# Reading a nanobody interface on a DUF2487 family protein

The target is a DUF2487 family protein from Thermoflavimicrobium, and the binder is a nanobody. The site sets a mixed chemical problem: greasy and aromatic side chains lie close to lysines, an arginine and exposed backbone. A binder has to cover the nonpolar surface without stranding polar groups, and has to avoid placing positive charge against positive charge. All the structures and all the verdicts below come from computation; nothing was tested at the bench.

Target sequence: MGIMRLMDMNTTEWQQFAPYIDTLCIPISSFSLQEKQLNRLQAQRVEQITKRFEKKLMGRVLLLPPISYVGKDSSVFLSYLNEVMTDLSQLSFHYLILVIDGQYKYIEEVDLTHLSFMDSVVHMVPTIEAELDEAAKEEMIDQEIMKLYNKTLKIWQTNI

Starting nanobody: EVQLVESGGGLVQPGGSLRLSCAASGRTVSELQIGWFRQAPGQEREFVALIYAFSDRTDYSDSAKGRFTISRDNAKNTVYLQMNSLKPEDTGVYFCAALVVGPGFGLYWGQGTQVTVSS

The predicted pose of the binder on its target:
Amino acid sequence: MGIMRLMDMNTTEWQQFAPYIDTLCIPISSFSLQEKQLNRLQAQRVEQITKRFEKKLMGRVLLLPPISYVGKDSSVFLSYLNEVMTDLSQLSFHYLILVIDGQYKYIEEVDLTHLSFMDSVVHMVPTIEAELDEAAKEEMIDQEIMKLYNKTLKIWQTNI
Amino acid sequence: EVQLVESGGGLVQPGGSLRLSCAASGRTVSELQIGWFRQAPGQEREFVALIYAFSDRTDYSDSAKGRFTISRDNAKNTVYLQMNSLKPEDTGVYFCAALVVGPGFGLYWGQGTQVTVSS
């Protein structure tokens, strides 16, 4: 049984499942190499959340590769994202789900109403404190997955 | 774990109508994504119409738009394909296929029903 992730599907799986897939999920995350230190924890958490979310809803959601931006100019990144989402909205997909690292608060302001998607989810992932123990961190990740799952079911259940 | 039985196929003249049925068991049709596909002799199976889980959203192929309607009857646990204005090129074996989303993920096919459109 295949996984509905753009980078992992083969052509045979795509041909079989494509009619059933109407929802795109785009992870948006960042990293830092400031002072040659590997700062990627929140990106890994967004990845964990989106991969486990897709598995919970396997069959209808296509998980796209993450989009990252490490520049300082938010207007540049918003323009880039708008172009990407505009192009994707011209395809045969009904719903868009953005799963965003909370450090990108300005992306929460993105206006999706001009796109041809029937509905969308903008889900901001809060920073998980480093000093929490591993069980508490895992519980917070599980909570974010369930929030995302419930938001997605809600847009799927809404007739527009 | 999902079983599908198609019915309603037959021989019909061009311009005529047929209603296909896809009766499901094992799962409630409101929780299934059910599509109709068709296969003409010597051709690949092609998408015709789909009804999504959790709502009444539908999609159609270009050849089906405006002529075919997919619908769901939750009380009978059945999905229908109403085919109007039939053409000879609609001839083929029609299959329904249900996709279970999430837990129990899988794609389940019926055995097909023949539709023949000819004079």
């Amino acid at each position: 049984m295949g996984i509905m992730r753009l980078m992992d599907m083969n052509t045979t799986e795509w041909q079989q499942f494509a009619p059933y897939i109407d929802t795109l999920c785009i992870p948006i995350s960042s990293f830092s190499l400031q002072e040659k230190q590997l700062n990627r924890l929140q990106a890994q958490r967004v990845e964990q959340i989106t991969k486990r979310f897709e598995k919970k809803l396997m069959g209808r959601v296509l998980l796209l590769p993450p989009i990252s931006y490490v520049g300082k100019d938010s207007s540049v990144f918003l323009s880039y994202l708008n172009e990407v989402m505009t192009d994707l909205s011209q395809l045969s997909f009904h719903y868009l789900i953005l799963v965003i690292d909370g450090q990108y608060k300005y992306i929460e302001e993105v206006d999706l109403t001009h796109l041809s998607f029937m509905d969308s989810v903008v889900h901001m992932v809060p920073t998980i404190e480093a000093e929490l123990d591993e069980a508490a961190k895992e519980e917070m990740i599980d909570q974010e997955i369930m929030k995302l799952y419930n938001k997605t079911l809600k847009i799927w259940q809404t007739n527009i | 774990e999902v079983q599908l039985v198609e019915s309603g196929g037959g021989l019909v003249q061009p311009g005529g109508s047929l209603r296909l049925s896809c009766a499901a068991s094992g799962r409630t049709v409101s929780e299934l994504q059910i599509g109709w596909f068709r296969q003409a002799p010597g051709q690949e199976r092609e998408f015709v119409a789909l009804i999504y889980a959790f709502s009444d959203r539908t999609d159609y192929s270009d050849s089906a738009k405006g002529r075919f309607t997919i619908s769901r009857d939750n009380a009978k646990n059945t999905v229908y394909l109403q085919m109007n204005s039939l053409k000879p090129e609609d001839t083929g074996v029609y299959f329904c296929a249900a996709l279970v989303v999430g837990p129990g993920f899988g794609l389940y096919w019926g055995q097909g029903t023949q539709v023949t459109v000819s004079s």

Residues are numbered sequentially along each chain, not by an antibody scheme. On the target, Phe17, Pro19 and Tyr20 form a nonpolar patch, the stretch from Leu57 to Arg60 runs alongside it, and Leu153 and Trp156 offer another greasy surface. The starting nanobody reached these with all three CDRs and with framework residues Phe37 and Phe47, which packed on Pro19. Each design below was compared with the parent, meaning the best design up to that point.

## The CDR2 tip, facing Trp156

The first design carried Phe54Thr, in CDR2. It was a poorer predicted binder than the parent, which was kept. Phe54 had packed on the target's Leu153 and Trp156, whereas Thr54 made only fleeting contact with Arg60, Trp156 and Gln157. The hydrogen bond from the backbone of the neighboring Ala53 to Arg60 also disappeared. The likely reason is lost nonpolar bulk, since threonine is smaller and more polar.

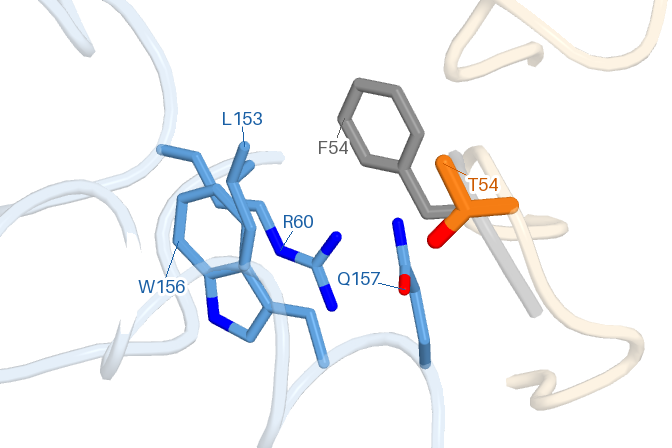
Close-up of Phe54Thr, with the old side chain in gray, the new one in orange, and the target's Arg60, Leu153, Trp156 and Gln157 in blue. Throughout, dashed lines are the polar contacts of just the one model drawn; some don't hold up in repeat predictions, and the text doesn't count them.

Next along CDR2, the mutation was Ser55Thr. It was predicted to bind more weakly, so the parent stayed. Ser55 had made only marginal contact with the target's Trp156 and Asn159, and Thr55 did little more against Thr158. The larger changes were elsewhere: Phe54 gained packing on Gln157, but hydrogen bonds from Ala53 to Arg60, Asp59 to His94 and Gly102 to Met58 were lost. The extra bulk of threonine may have disturbed the fit around it.

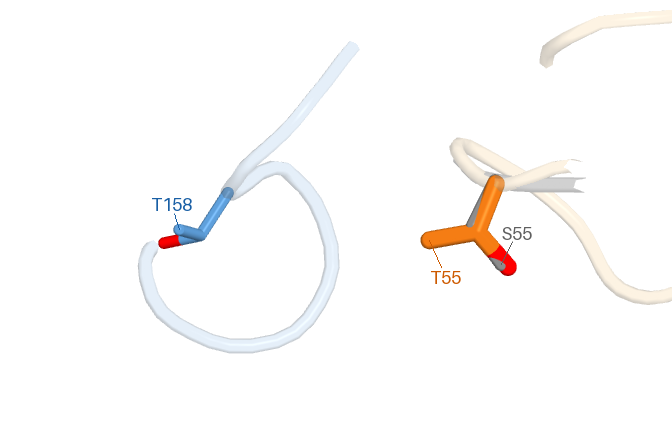
Close-up of Ser55Thr, with the old binder laid onto the new pose and the target's Thr158 shown.

## The Tyr20 patch, from CDR3 and CDR2

Leu107Gly altered the far end of CDR3. The mutation was predicted to be harmless, with the design ranking about level with the parent, and it was not carried forward. Leu107 had packed on the target's Gln16, Phe17 and Tyr20; Gly107, with no side chain, had no steady contact there. The contacts alone do not explain why losing that packing cost so little.

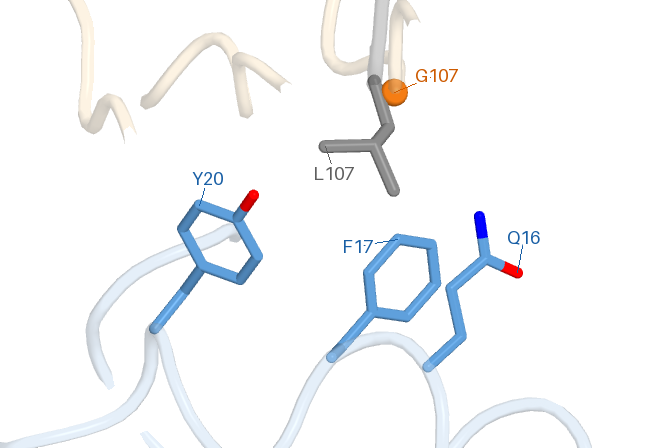
Close-up of Leu107Gly, with the target's Gln16, Phe17 and Tyr20.

Leu50Lys, in CDR2, put a positive charge against the same patch. The result was a large predicted loss, and the parent was retained. Leu50 had packed on the target's Tyr20. With Lys50, the model could no longer place the nanobody on the site with confidence, so no new contacts can be read. A charged group is probably a poor substitute for a nonpolar one beside this aromatic ring.

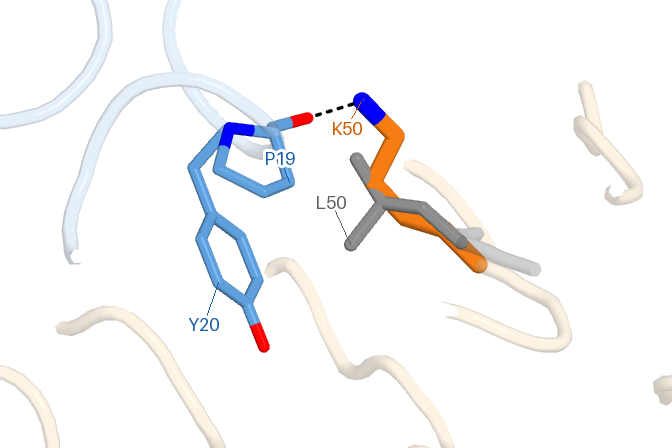
Close-up of Leu50Lys, with the target's Pro19 and Tyr20.

## The middle of CDR3, along Leu57 to Arg60

Val101Ile enlarged a nonpolar side chain in CDR3. It gave a predicted gain and became the new parent. Val101 had packed on the target's Leu57 and Arg60, while Ile101 was modelled against Gly59 and Trp156. Isoleucine keeps valine's nonpolar character and is slightly larger, which may have helped it cover this surface.

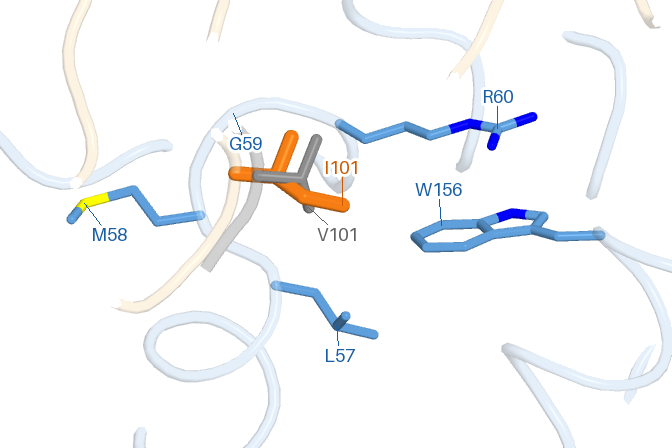
Close-up of Val101Ile, with the target's Leu57, Met58, Gly59, Arg60 and Trp156.

Leu99Met, also in CDR3, was then added to Ile101. This design was computed to be more favorable than its parent and replaced it. Met99 packed on the same target residues as Leu99 had: Phe17, Tyr20 and Gly59. What changed was in CDR1, where the side chain of Gln33 gained a hydrogen bond to the backbone of Gly59. Methionine is nonpolar like leucine, so the packing could be kept, but the contacts do not show how much of the gain came from either feature.

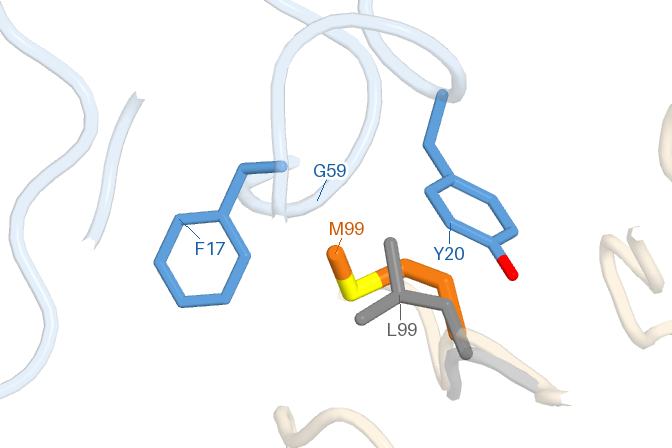
Close-up of Leu99Met, with the target's Phe17, Tyr20 and Gly59.

## CDR2 against Trp156, Arg60 and Tyr20

Phe54Asn returned to the CDR2 tip with a polar side chain. It was predicted to be harmful, and the parent was unchanged. The packing of Phe54 on the target's Leu153 and Trp156 gave way to a glancing contact between Asn54 and Gln157, and Ala53 again lost its backbone hydrogen bond to Arg60. Asparagine is small and polar, so it probably cannot replace the nonpolar cover that phenylalanine provides.

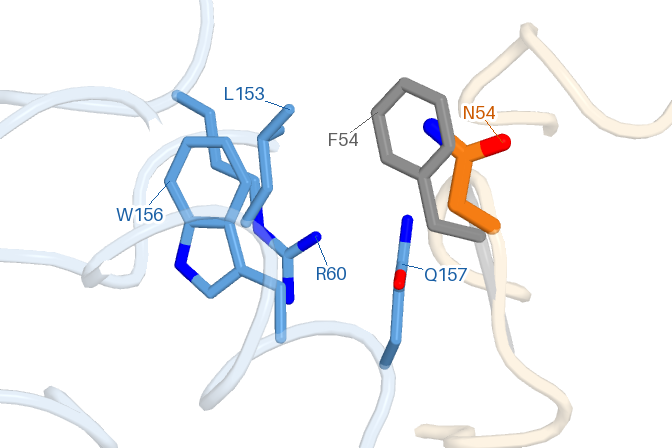
Close-up of Phe54Asn, with the target's Arg60, Leu153, Trp156 and Gln157.

Phe54Leu tried a nonpolar side chain without a ring at the same position. Its predicted binding was essentially unchanged, and the parent with Phe54 was kept. Leu54 still packed on the target's Trp156 and added Gln157, though it gave up Leu153. Greasy bulk therefore seems to matter more here than aromaticity.

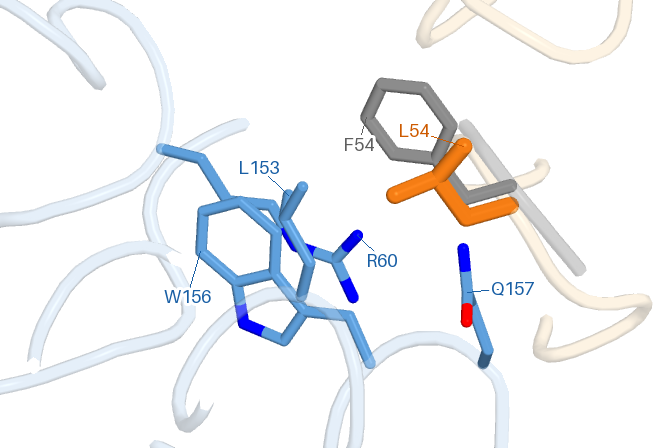
Close-up of Phe54Leu, with the target's Arg60, Leu153, Trp156 and Gln157.

Tyr52Asn swapped an aromatic CDR2 residue for a small polar one. This was a poorer predicted binder, and it was set aside. Tyr52 had packed on the target's Asp22, Arg60 and His94; Asn52 held on to Arg60 alone. The hydrogen bond from Gln33 to the backbone of Gly59 was lost as well. Without the broad ring, the side chain probably covers too little of this surface.

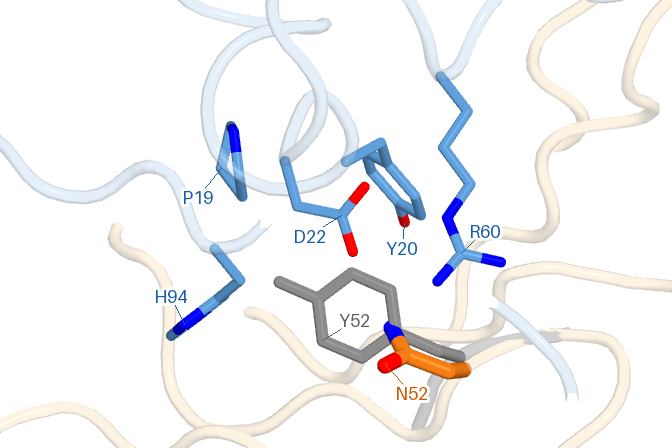
Close-up of Tyr52Asn, with the target's Pro19, Tyr20, Asp22, Arg60 and His94.

Leu50Asp placed a negative charge where lysine had earlier placed a positive one. It was predicted to bind far more weakly, leaving the parent in place. Once more the packing of Leu50 on the target's Tyr20 had no readable replacement, because the model gave no trustworthy placement. As charges of both signs failed in the predictions, the difficulty is probably charge itself rather than its sign.

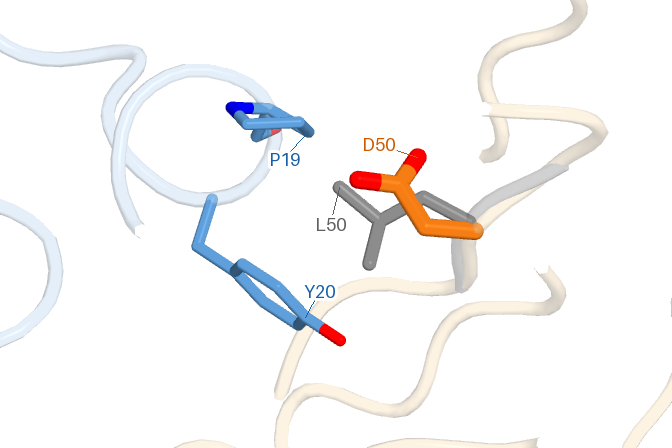
Close-up of Leu50Asp, with the variant laid onto the earlier design's pose and the target's Pro19 and Tyr20 shown.

## The end of CDR3, and CDR1 over Tyr20

Leu107Ser gave the end of CDR3 a small polar side chain. It was computed to be strongly unfavorable, and the parent remained. Leu107 had packed on the target's Gln16, Phe17 and Tyr20, whereas Ser107 made a hydrogen bond to Gln16. Ser55 also gained a hydrogen bond to Arg60 and packing on Trp156, but Arg57 lost its hydrogen bond to His94, and Ala97 lost its backbone hydrogen bond to Tyr20. Lost packing cannot be the whole story, since glycine was tolerated here in an earlier parent; a polar group beside Phe17 and Tyr20 may be the added cost.

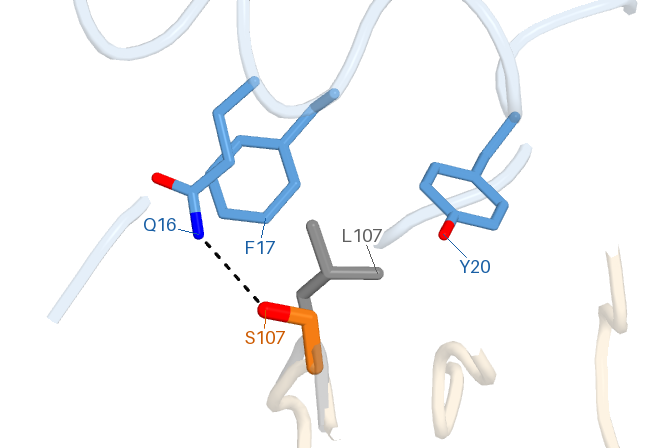
Close-up of Leu107Ser, with the target's Gln16, Phe17 and Tyr20.

Gln33Ser shortened a polar side chain in CDR1. It was a better predicted binder and became the parent. Gln33 had packed on the target's Tyr20 and Arg60 and formed hydrogen bonds to Arg60 and to the backbone of Gly59; Ser33 kept only the packing on Tyr20. In exchange, Tyr52 gained packing on Tyr20 and a hydrogen bond to the backbone of Pro19, and Ser55 gained a hydrogen bond to Arg60, although Arg57 lost its hydrogen bond to His94. The smaller serine may have left room for these neighbors to engage.

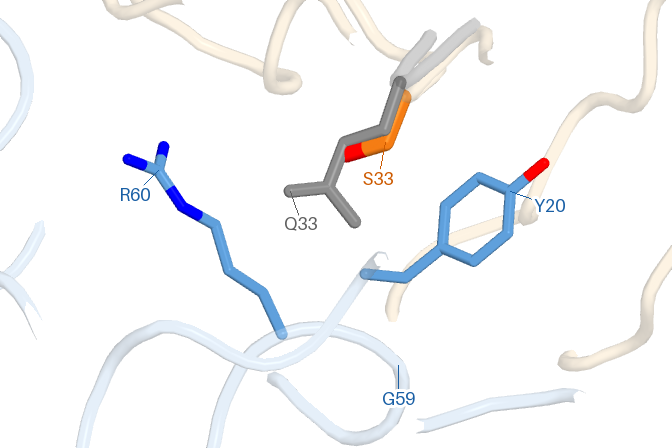
Close-up of Gln33Ser, with the target's Tyr20, Gly59 and Arg60.

## CDR3 and CDR2 around Arg60

Ile101Trp put a large aromatic side chain in the middle of CDR3. A large predicted loss followed, and Ile101 was kept. In this parent Ile101 packed on the target's Leu57, Gly59 and Arg60, but Trp101 packed only on Met58. The backbone pairing of Gly102 with Met58 was lost, as was the packing of Phe105 on Gly59. Tryptophan is probably too bulky for this position.

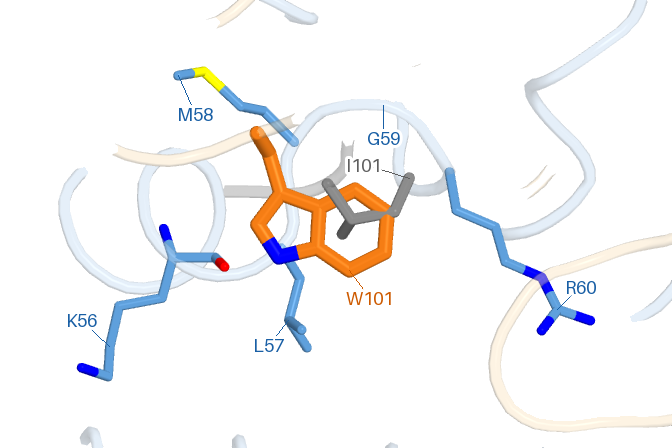
Close-up of Ile101Trp, with the target's Lys56, Leu57, Met58, Gly59 and Arg60.

Asp56Trp tested a large aromatic group in CDR2. The change was predicted to be neutral, and the parent kept Asp56. Asp56 had no steady contact with the target, and Trp56 only brushed Trp156 and Gln157. Size and aromaticity appear to bring little where there is no firm contact.

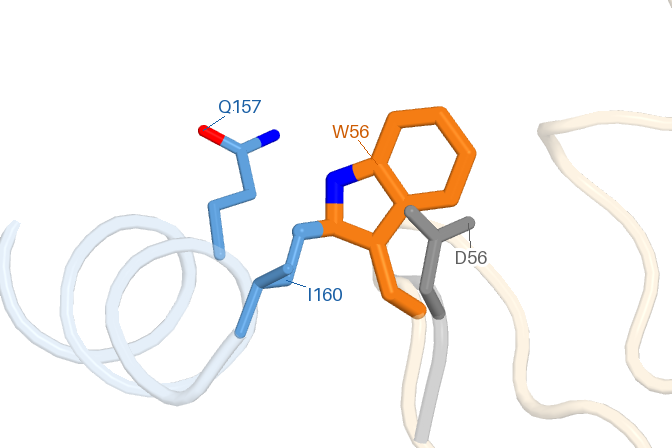
Close-up of Asp56Trp, with the target's Gln157 and Ile160.

Ser55Lys introduced a long, positively charged side chain in CDR2. It was predicted to be harmful, so Ser55 stayed. In this parent Ser55 formed a hydrogen bond to the target's Arg60 and packed on Trp156; Lys55 had only weak contact with Trp156, Gln157 and Asn159. Phe54 gained packing on Gln157, while Ile101 lost its packing on Gly59. Excess size is a plausible cause, and it would fit the earlier threonine result too.

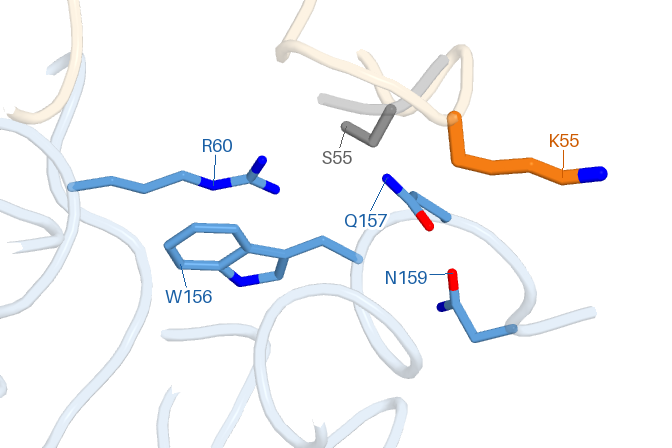
Close-up of Ser55Lys, with the target's Arg60, Trp156, Gln157 and Asn159.

Tyr52Ile replaced the CDR2 tyrosine with a nonpolar side chain that has no ring. It was predicted to bind more weakly than the parent, which was retained. Tyr52 had formed a hydrogen bond to the backbone of the target's Pro19 and packed on Tyr20, Asp22, Arg60 and His94; Ile52 kept only Tyr20 and Arg60. Arg57 gained a salt bridge with Asp22 but came close to the like-charged Arg60, and Ser55 lost its contacts with Arg60 and Trp156. As with asparagine, the missing aromatic ring is the likely common cause.

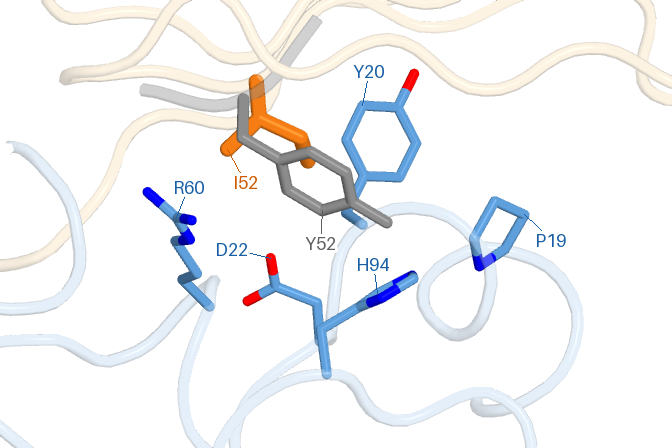
Close-up of Tyr52Ile, with the target's Pro19, Tyr20, Asp22, Arg60 and His94.

Gly102Ile added a branched side chain in CDR3. It was computed to be unfavorable, and Gly102 was kept. Gly102 had paired with the target's Met58, backbone to backbone. Ile102 instead packed on Lys55, Lys56 and Met58, and that pairing was gone. The new packing apparently did not repay its loss.

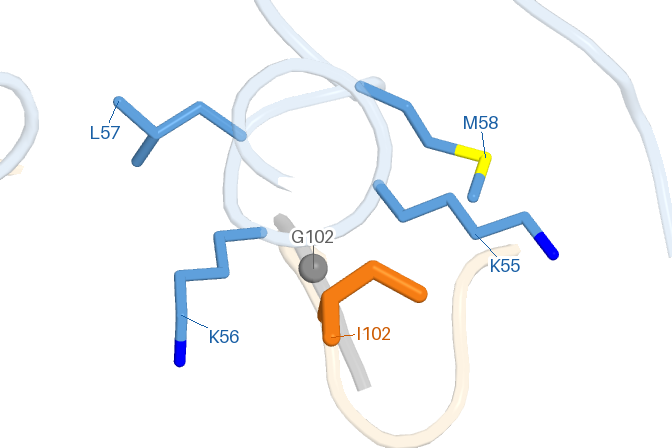
Close-up of Gly102Ile, with the target's Lys55, Lys56, Leu57 and Met58.

Ile101Val reversed the earlier change at this position, now beside Met99 and Ser33. It was predicted to make no real difference, and the parent kept Ile101. Val101 packed on the same target residues, Leu57, Gly59 and Arg60, and Arg57 gained packing on Tyr95. The benefit of isoleucine over valine may therefore depend on the surrounding residues.

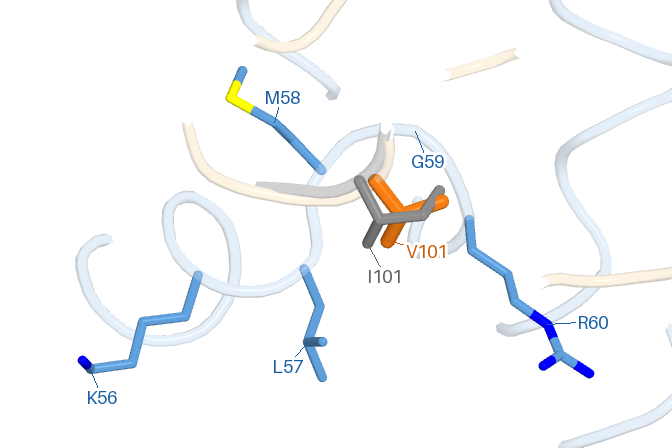
Close-up of Ile101Val, with the target's Lys56, Leu57, Met58, Gly59 and Arg60.

The best design overall thus combined Val101Ile, Leu99Met and Gln33Ser, and it was predicted to bind far more tightly than the starting nanobody.

Final nanobody: EVQLVESGGGLVQPGGSLRLSCAASGRTVSELSIGWFRQAPGQEREFVALIYAFSDRTDYSDSAKGRFTISRDNAKNTVYLQMNSLKPEDTGVYFCAAMVIGPGFGLYWGQGTQVTVSS

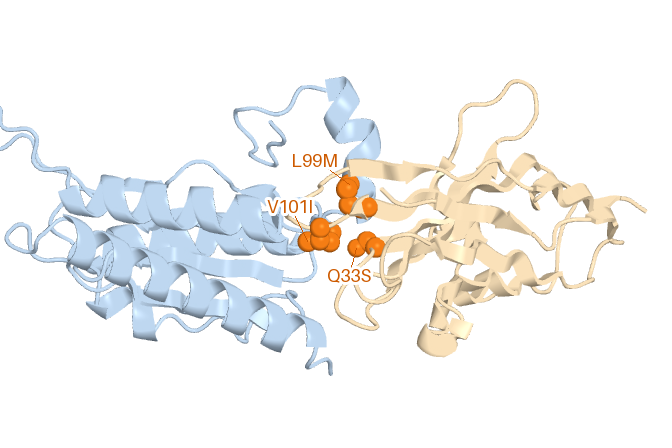
The whole final complex, with the target in pale blue, the binder in pale orange, and the side chains that differ from the start as orange spheres.

## What this target wants from a binder

The predictions favor an uncharged, nonpolar residue at position 50, against the target's Tyr20, and greasy bulk at 54, against Trp156, where leucine served about as well as phenylalanine. Position 52 favors tyrosine, whose ring neither asparagine nor isoleucine replaced. Position 55 favors a small serine over threonine or lysine.

In CDR3, position 99 suits a nonpolar side chain, with methionine preferred to leucine. Position 101 takes valine or isoleucine, but not tryptophan, and isoleucine's advantage is uncertain. Glycine at 102 preserves the pairing with Met58. At 107, leucine is the safer choice: serine was predicted to be costly, yet glycine was not, and the contacts leave that contrast unsettled. In CDR1, a short serine at 33 was favored over glutamine, even though it gave up hydrogen bonds of its own.

Above all, the predictions advise against charge facing Tyr20, against excess bulk at 55 and 101, and against judging a mutation only by the contacts of the residue that changed.